The target was the Fe-S cluster assembly protein HesB from Micrococcales, possibly a single domain of it: MLTLTENAGTVVSDLVSRASETDTAGLRIQQGDNRFDIAIADAPAPTEVVVEREGARVFMDAPVAQVLDEMTLDAVVTPEGDIRFALAPQL

The starting binder was a 117-residue nanobody: EVQLVESGGGLVQPGRSLTLSCAASGSTFDDDAMGWYRQAPGKQRELVAAIKGEGTKYADSVKGRFTISRDNAKNSIYLQMNSLRPEDTALYYCARFPYDEGFELYWGQGTQVTVSS

In silico complex, binder last:
Amino acid sequence: MLTLTENAGTVVSDLVSRASETDTAGLRIQQGDNRFDIAIADAPAPTEVVVEREGARVFMDAPVAQVLDEMTLDAVVTPEGDIRFALAPQL
Amino acid sequence: EVQLVESGGGLVQPGRSLTLSCAASGSTFDDDAMGWYRQAPGKQRELVAAIKGEGTKYADSVKGRFTISRDNAKNSIYLQMNSLRPEDTALYYCARFPYDEGFELYWGQGTQVTVSS
Repeated sequence: MLTLTENAGTVVSDLVSRASETDTAGLRIQQGDNRFDIAIADAPAPTEVVVEREGARVFMDAPVAQVLDEMTLDAVVTPEGDIRFALAPQL
Repeated sequence: EVQLVESGGGLVQPGRSLTLSCAASGSTFDDDAMGWYRQAPGKQRELVAAIKGEGTKYADSVKGRFTISRDNAKNSIYLQMNSLRPEDTALYYCARFPYDEGFELYWGQGTQVTVSS
């Protein structure tokens, strides 16, 4: 199952709260061309997998959840204030 | 810009061995996590093995039979597959996880492994 670092949980919560006022909102990870895309969604679809860390929510359909099984989502804030997400295997 | 080229697939009998190779392009290879996924017909793509630095991870179904390795001088990773079984039949994909850039997972085109009598 995908896990979130503490930093990723904080970043996701901030982004979601700025974009949505619903208490069911989260970050949706979708398969794009040769990369994953993110979007804010007000709620998970009925068939989506939901991963949570301390209130931060991430939504994925089953295929994406399978690919990200055994991965950790991290986030860093650059000195310029930019947010960057990163994926790495759970080692 | 980032390109992954798999090779080494083929048709082999159960119990035999096969080595897959994946050549990567780009300047940050040494820092990236890399891995092998596979997808059998009608199934979802699943992680087989991953490597970052000297750390490795394996799916339970392949532990003890498969070994992932990395050669930074050749910008390549390898998957040594021993004691192959029919259930290992799948299209095998190389994957690259840039650790400093974006939300990206790069795939190769895949190399077919078929284990059959």

The site lay mostly on the target's strands, where hydrophobic Ile29, Phe36, Met71, Phe85 and Leu87 were accompanied by charged Arg84. Target loops added Arg35, Glu70, Gln90 and Leu91, and a helical stretch added Val67 and Leu68. Numbering is sequential along each chain and follows no antibody scheme. All structures and outcomes were computed, and none was measured.

The starting nanobody, which could not be placed reliably on the target, was the first baseline, meaning the best design so far. The first mutant changed alanine 50 to threonine in CDR2, and glutamate 101 to threonine and glutamate 104 to glycine in CDR3. Put simply, the binder was predicted to stick less tightly. Its placement stayed uncertain, leaving no contacts to explain why.

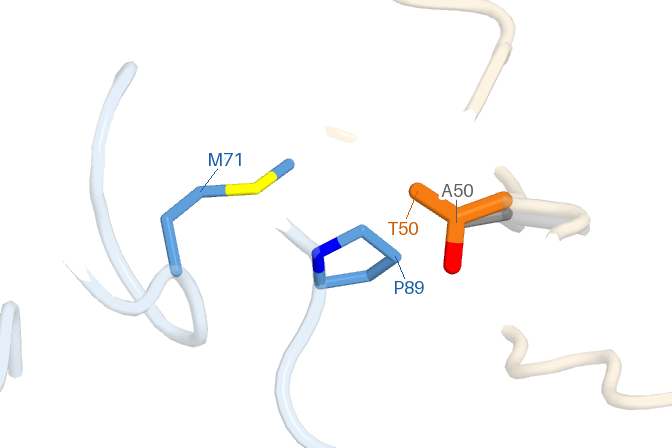
Alanine 50 to threonine, with the old side chain gray, the new one orange, and target Met71 and Pro89 blue. Dashes in these pictures mark polar contacts in a single prediction; the text goes by what most predictions agree on, which may be fewer bonds.

Glutamate 104 to aspartate shortened a CDR3 side chain with no established contacts. Predicted binding after this change was about the same. The charge was retained, the position on the target remained unresolved, and the baseline stood.

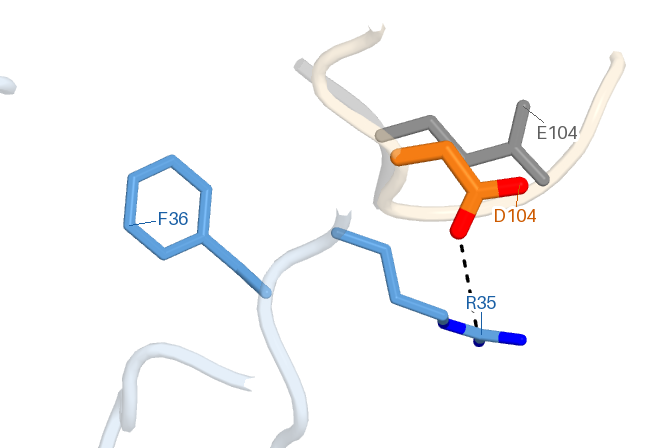
Glutamate 104 to aspartate, with target Arg35 and Phe36.

The next mutant combined lysine 52 to glutamine in CDR2 with glutamate 101 to proline in CDR3, where neither old residue had a known partner. Modelled binding improved, and this became the baseline. The nanobody now had a definite placement, with Gln52 against target Pro89 and Pro101 grazing target Arg84. Proline may have steadied the loop, or neutral glutamine may have suited the nonpolar Pro89 better, but neither change was tested alone.

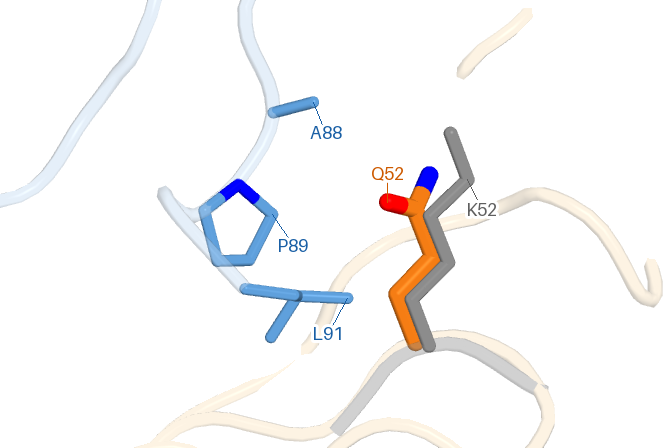
Lysine 52 to glutamine, with target Ala88, Pro89 and Leu91.

Phenylalanine 97 to leucine replaced a CDR3 ring that rested on target Met71 and Leu87. This variant was predicted to bind far less tightly than the baseline. It could no longer be placed with confidence, suggesting that the smaller leucine could not fill the space against those two hydrophobic residues.

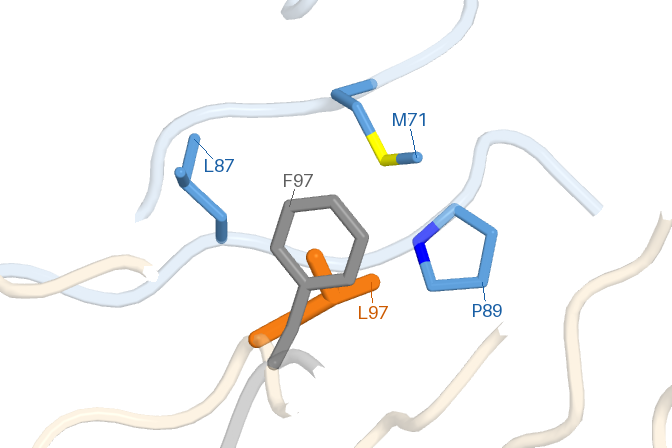
Phenylalanine 97 to leucine, with target Met71, Leu87 and Pro89.

Glutamine 52 to leucine, glycine 55 to tyrosine and glutamate 104 to aspartate came together. In CDR2, Gln52 had lain against target Pro89 and Gly55 had brushed target Leu91, while Glu104 in CDR3 formed a salt bridge with target Arg35. Carrying these changes, the modelled complex appeared less stable. No dependable arrangement emerged. Crowding by tyrosine or the shorter reach of aspartate were possible causes, but the three effects could not be separated.

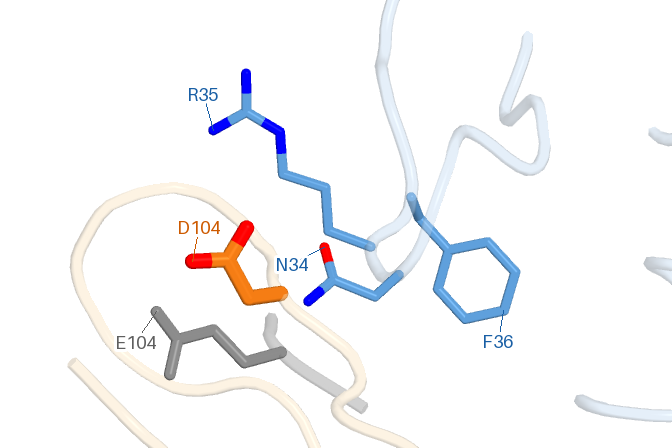
Glutamate 104 to aspartate, with target Asn34, Arg35 and Phe36.

Another mutant changed alanine 33 to arginine in CDR1, threonine 56 to serine in CDR2 and proline 101 to lysine. Ala33 had sat against target Pro89, while Thr56 and Pro101 lightly touched target Leu91 and Arg84, respectively. The binder was expected to stick far less tightly. It lost its defined placement, perhaps because arginine was too bulky or because lysine brought a like charge toward target Arg84.

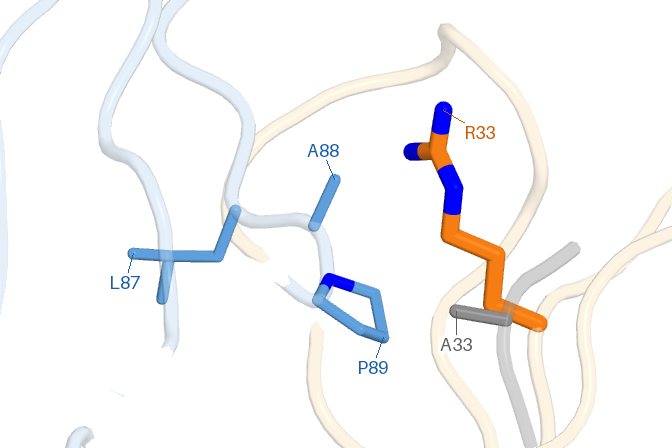
Alanine 33 to arginine, with target Leu87, Ala88 and Pro89.

Aspartate 30 to serine in CDR1 was combined with glycine 55 to alanine and glutamate 104 to proline. Asp30 had no lasting contact, Gly55 skimmed target Leu91, and Glu104 paired with target Arg35. Predicted binding was much stronger, and all three changes entered the baseline.

Pro104 now lay on target Phe85, Ala86 and Leu87, Ala55 pressed against target Leu91, and Ser30 made no steady contact. The binder's Asp100 took over the salt bridge to target Arg35, and its Tyr99 gained target Val76 and Arg84. In exchange, Ala33 left target Pro89, and Phe103 lost its contact with target Leu73 and a backbone hydrogen bond with target Phe85. The rigid, nonpolar proline plausibly reseated CDR3 along the strand, although this mutant did not isolate it.

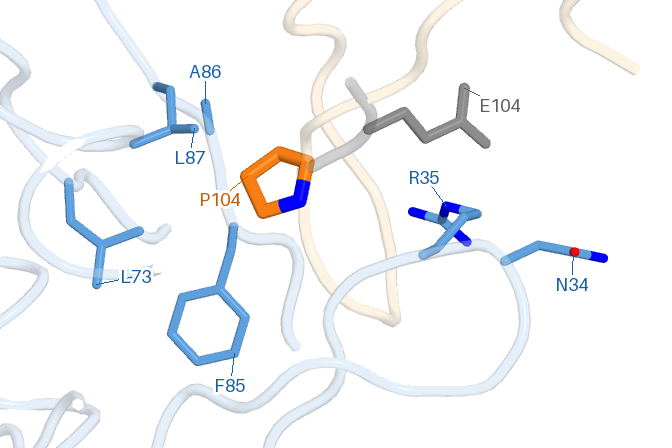
Glutamate 104 to proline, with target Asn34, Arg35, Leu73, Phe85, Ala86 and Leu87.

Next came glutamate 54 to glycine in CDR2, with proline 98 to glycine and proline 104 to serine in CDR3. Glu54 had no steady partner, Pro98 just reached target Phe85, and Pro104 covered target Phe85 through Leu87. Computed binding suffered badly. Gly54 stayed clear of the target, Gly98 only brushed that strand, and Ser104 grazed target Arg35 and Phe36. Despite some gains elsewhere, the binder's Asp100 lost its salt bridge and its backbone hydrogen bond with target Phe85. Removing two prolines probably loosened the loop.

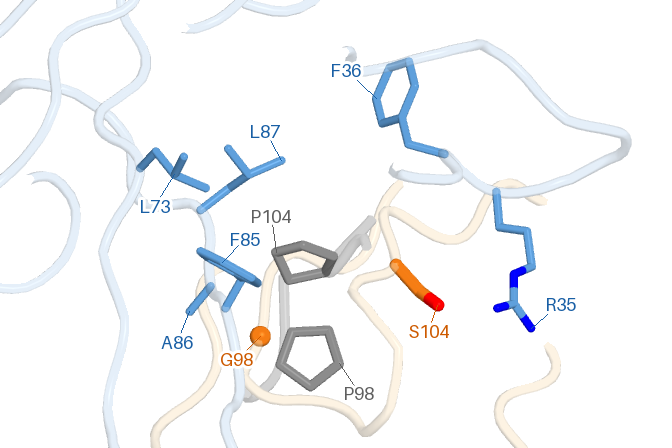
Proline 104 to serine and proline 98 to glycine, with target Arg35, Phe36, Leu73 and Phe85 through Leu87.

Tyrosine 99 to tryptophan enlarged a CDR3 ring that lay on target Val76, Arg84 and Ala86. The variant was predicted to bind more tightly and became the baseline. Trp99 kept those partners and added target Asp74, Ala75 and Phe85, probably because its broader, two-ring side chain covered more of both strands.

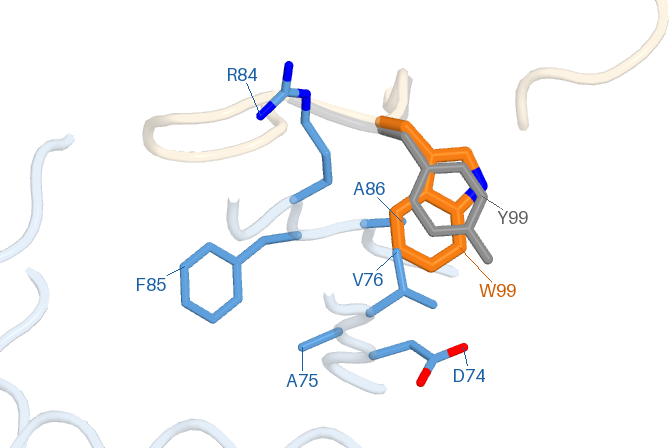
Tyrosine 99 to tryptophan, with target Asp74 through Val76 and Arg84 through Ala86.

Proline 104 to tyrosine put an aromatic ring where the binder met target Phe85, Ala86 and Leu87. The modelled complex appeared far less stable than the baseline. No reliable placement remained. Tyrosine may have been too large, and it lacked proline's constraint on the backbone.

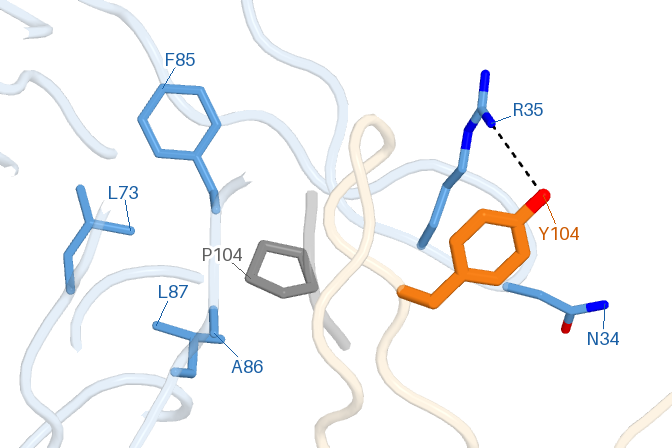
Proline 104 to tyrosine, with target Asn34, Arg35, Leu73 and Phe85 through Leu87.

Tryptophan 99 to isoleucine and proline 104 to isoleucine replaced the ring spanning two target strands and the residue on target Phe85 through Leu87. The binder was predicted to hold on far less tightly. Ile99 kept only target Arg84, while Ile104 met target Ile29, Phe36, Ile38 and Leu87 and made a backbone hydrogen bond with Phe36. The binder's Phe103 lost target Ile29, and its Asp100 lost the salt bridge. CDR3 seemed to have shifted, with new contacts that did not make up for the old.

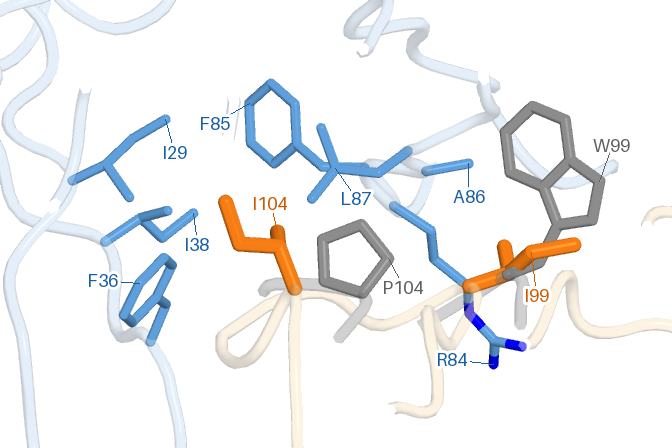
Proline 104 and tryptophan 99 each to isoleucine, with target Ile29, Phe36, Ile38 and Arg84 through Leu87.

Proline 104 to serine was then made alone, again at the contact with target Phe85 through Leu87. Predicted binding was much weaker. Ser104 only brushed target Phe36. The neighbouring Phe103 gained target Leu73 and Phe85 but lost Leu68 and its hydrogen bond to Arg35. Proline therefore seemed both to supply contact and to position its neighbour.

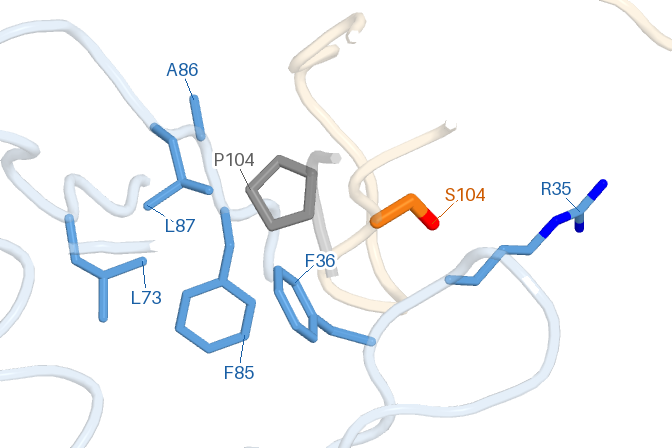
Proline 104 to serine, with target Arg35, Phe36, Leu73 and Phe85 through Leu87.

Phenylalanine 103 to leucine altered a CDR3 residue nestled among target Ile29, Phe36, Leu68 and Leu87, its backbone hydrogen-bonded to target Arg35. Modelled binding suffered greatly. Leu103 kept target Ile29 and Leu87 but traded the rest for Ile38, Leu73, Phe85 and Ala86, while the binder's Pro104 lost all three strand contacts. Leucine apparently settled differently and displaced the proline.

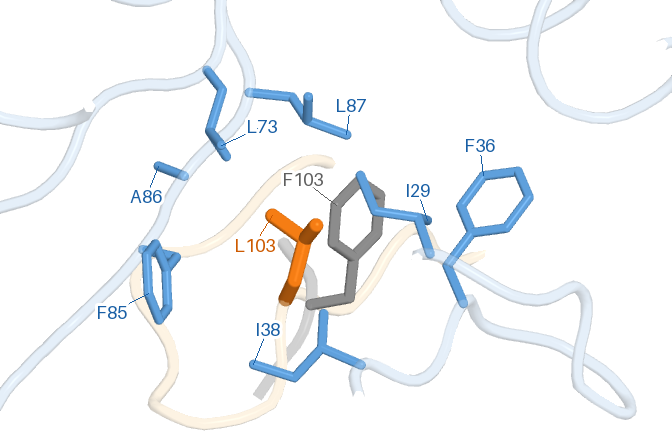
Phenylalanine 103 to leucine, with target Ile29, Phe36, Ile38, Leu73 and Phe85 through Leu87.

Tyrosine 106 to aspartate replaced a CDR3 residue that both leaned on target Arg35 and hydrogen-bonded to it. This variant was expected to bind far less tightly than the baseline. Asp106 did form a salt bridge with that arginine, but the packing was gone. With the binder's Asp100 already paired there, a second acid probably offered less than the ring had.

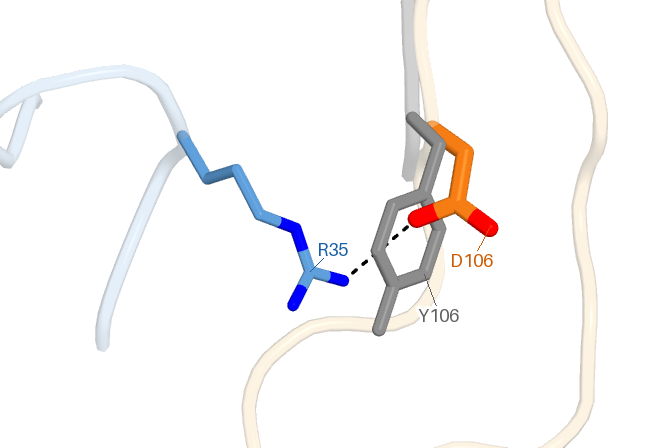
Tyrosine 106 to aspartate, with target Arg35.

Lysine 57 to asparagine in CDR2 accompanied proline 98 to valine and phenylalanine 103 to methionine. Lys57 had formed a salt bridge with target Glu70 and a hydrogen bond to the backbone of target Gln90. Pro98 skimmed target Phe85 and Ala86, and Phe103 occupied the hydrophobic patch around target Phe36. The computed complex appeared far less stable. Its arrangement was too uncertain to assign a cause, though losing either the charge pair or the ring could have contributed.

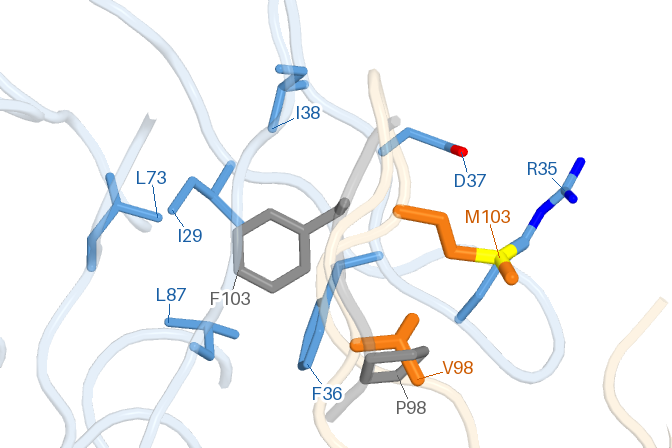
Phenylalanine 103 to methionine and proline 98 to valine, with target Ile29, Arg35 through Ile38, Leu73 and Leu87.

Glutamine 52 to histidine, tryptophan 99 to leucine and proline 101 to glutamate were made together. The old residues had met the target at Pro89, across two strands and at Arg84, respectively. The binder was predicted to stick less tightly. His52 only grazed target Ala88, and Leu99 retained just target Val76, Arg84 and Ala86. Glu101 gained a salt bridge with target Arg84 but sat near the like charge of target Asp82. Reduced packing and repulsion may have outweighed the new pair.

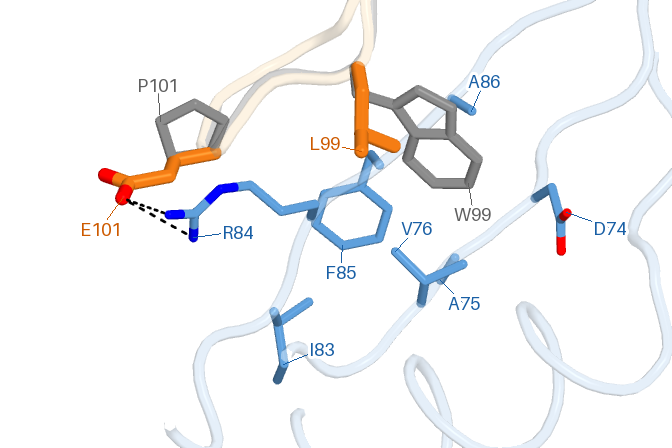
Tryptophan 99 to leucine and proline 101 to glutamate, with target Asp74 through Val76 and Ile83 through Ala86.

The best design carried Ser30, Gln52, Ala55, Trp99, Pro101 and Pro104, with a confidently modelled interface and far stronger predicted binding than the start: EVQLVESGGGLVQPGRSLTLSCAASGSTFSDDAMGWYRQAPGKQRELVAAIQGEATKYADSVKGRFTISRDNAKNSIYLQMNSLRPEDTALYYCARFPWDPGFPLYWGQGTQVTVSS

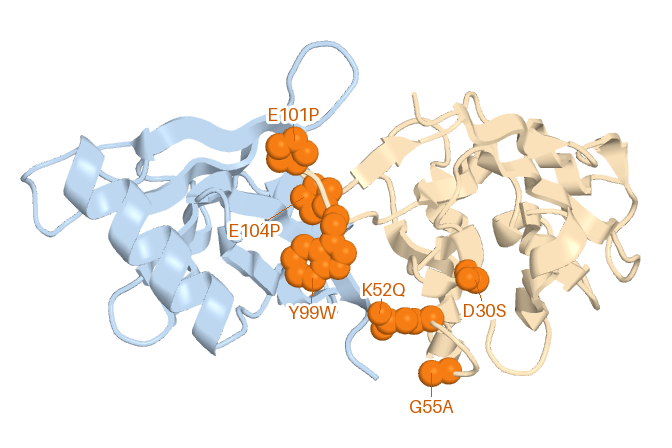
The final complex, with the target pale blue, the binder pale orange, and side chains that differ from the start as orange spheres.

The predictions favored a binder whose CDR3 laid rings across the target's strands: Phe97 on target Met71 and Leu87, Trp99 across target Val76 and Arg84, Phe103 among target Ile29, Phe36 and Leu68, and a compact, rigid Pro104 on target Phe85 through Leu87. Target Arg35 was best served by an acid at binder position 100 and tyrosine at 106.

Support for CDR2 was less direct, since no change there was isolated. The favored design had neutral Gln52 on target Pro89, small Ala55 on target Leu91 and positive Lys57 at target Glu70, while framework Tyr37, Gln44 and Trp107 met the target's helix. The predictions argued against leucine at binder positions 97 and 103, against replacing Pro104, and against giving up aromatic packing for an extra salt bridge.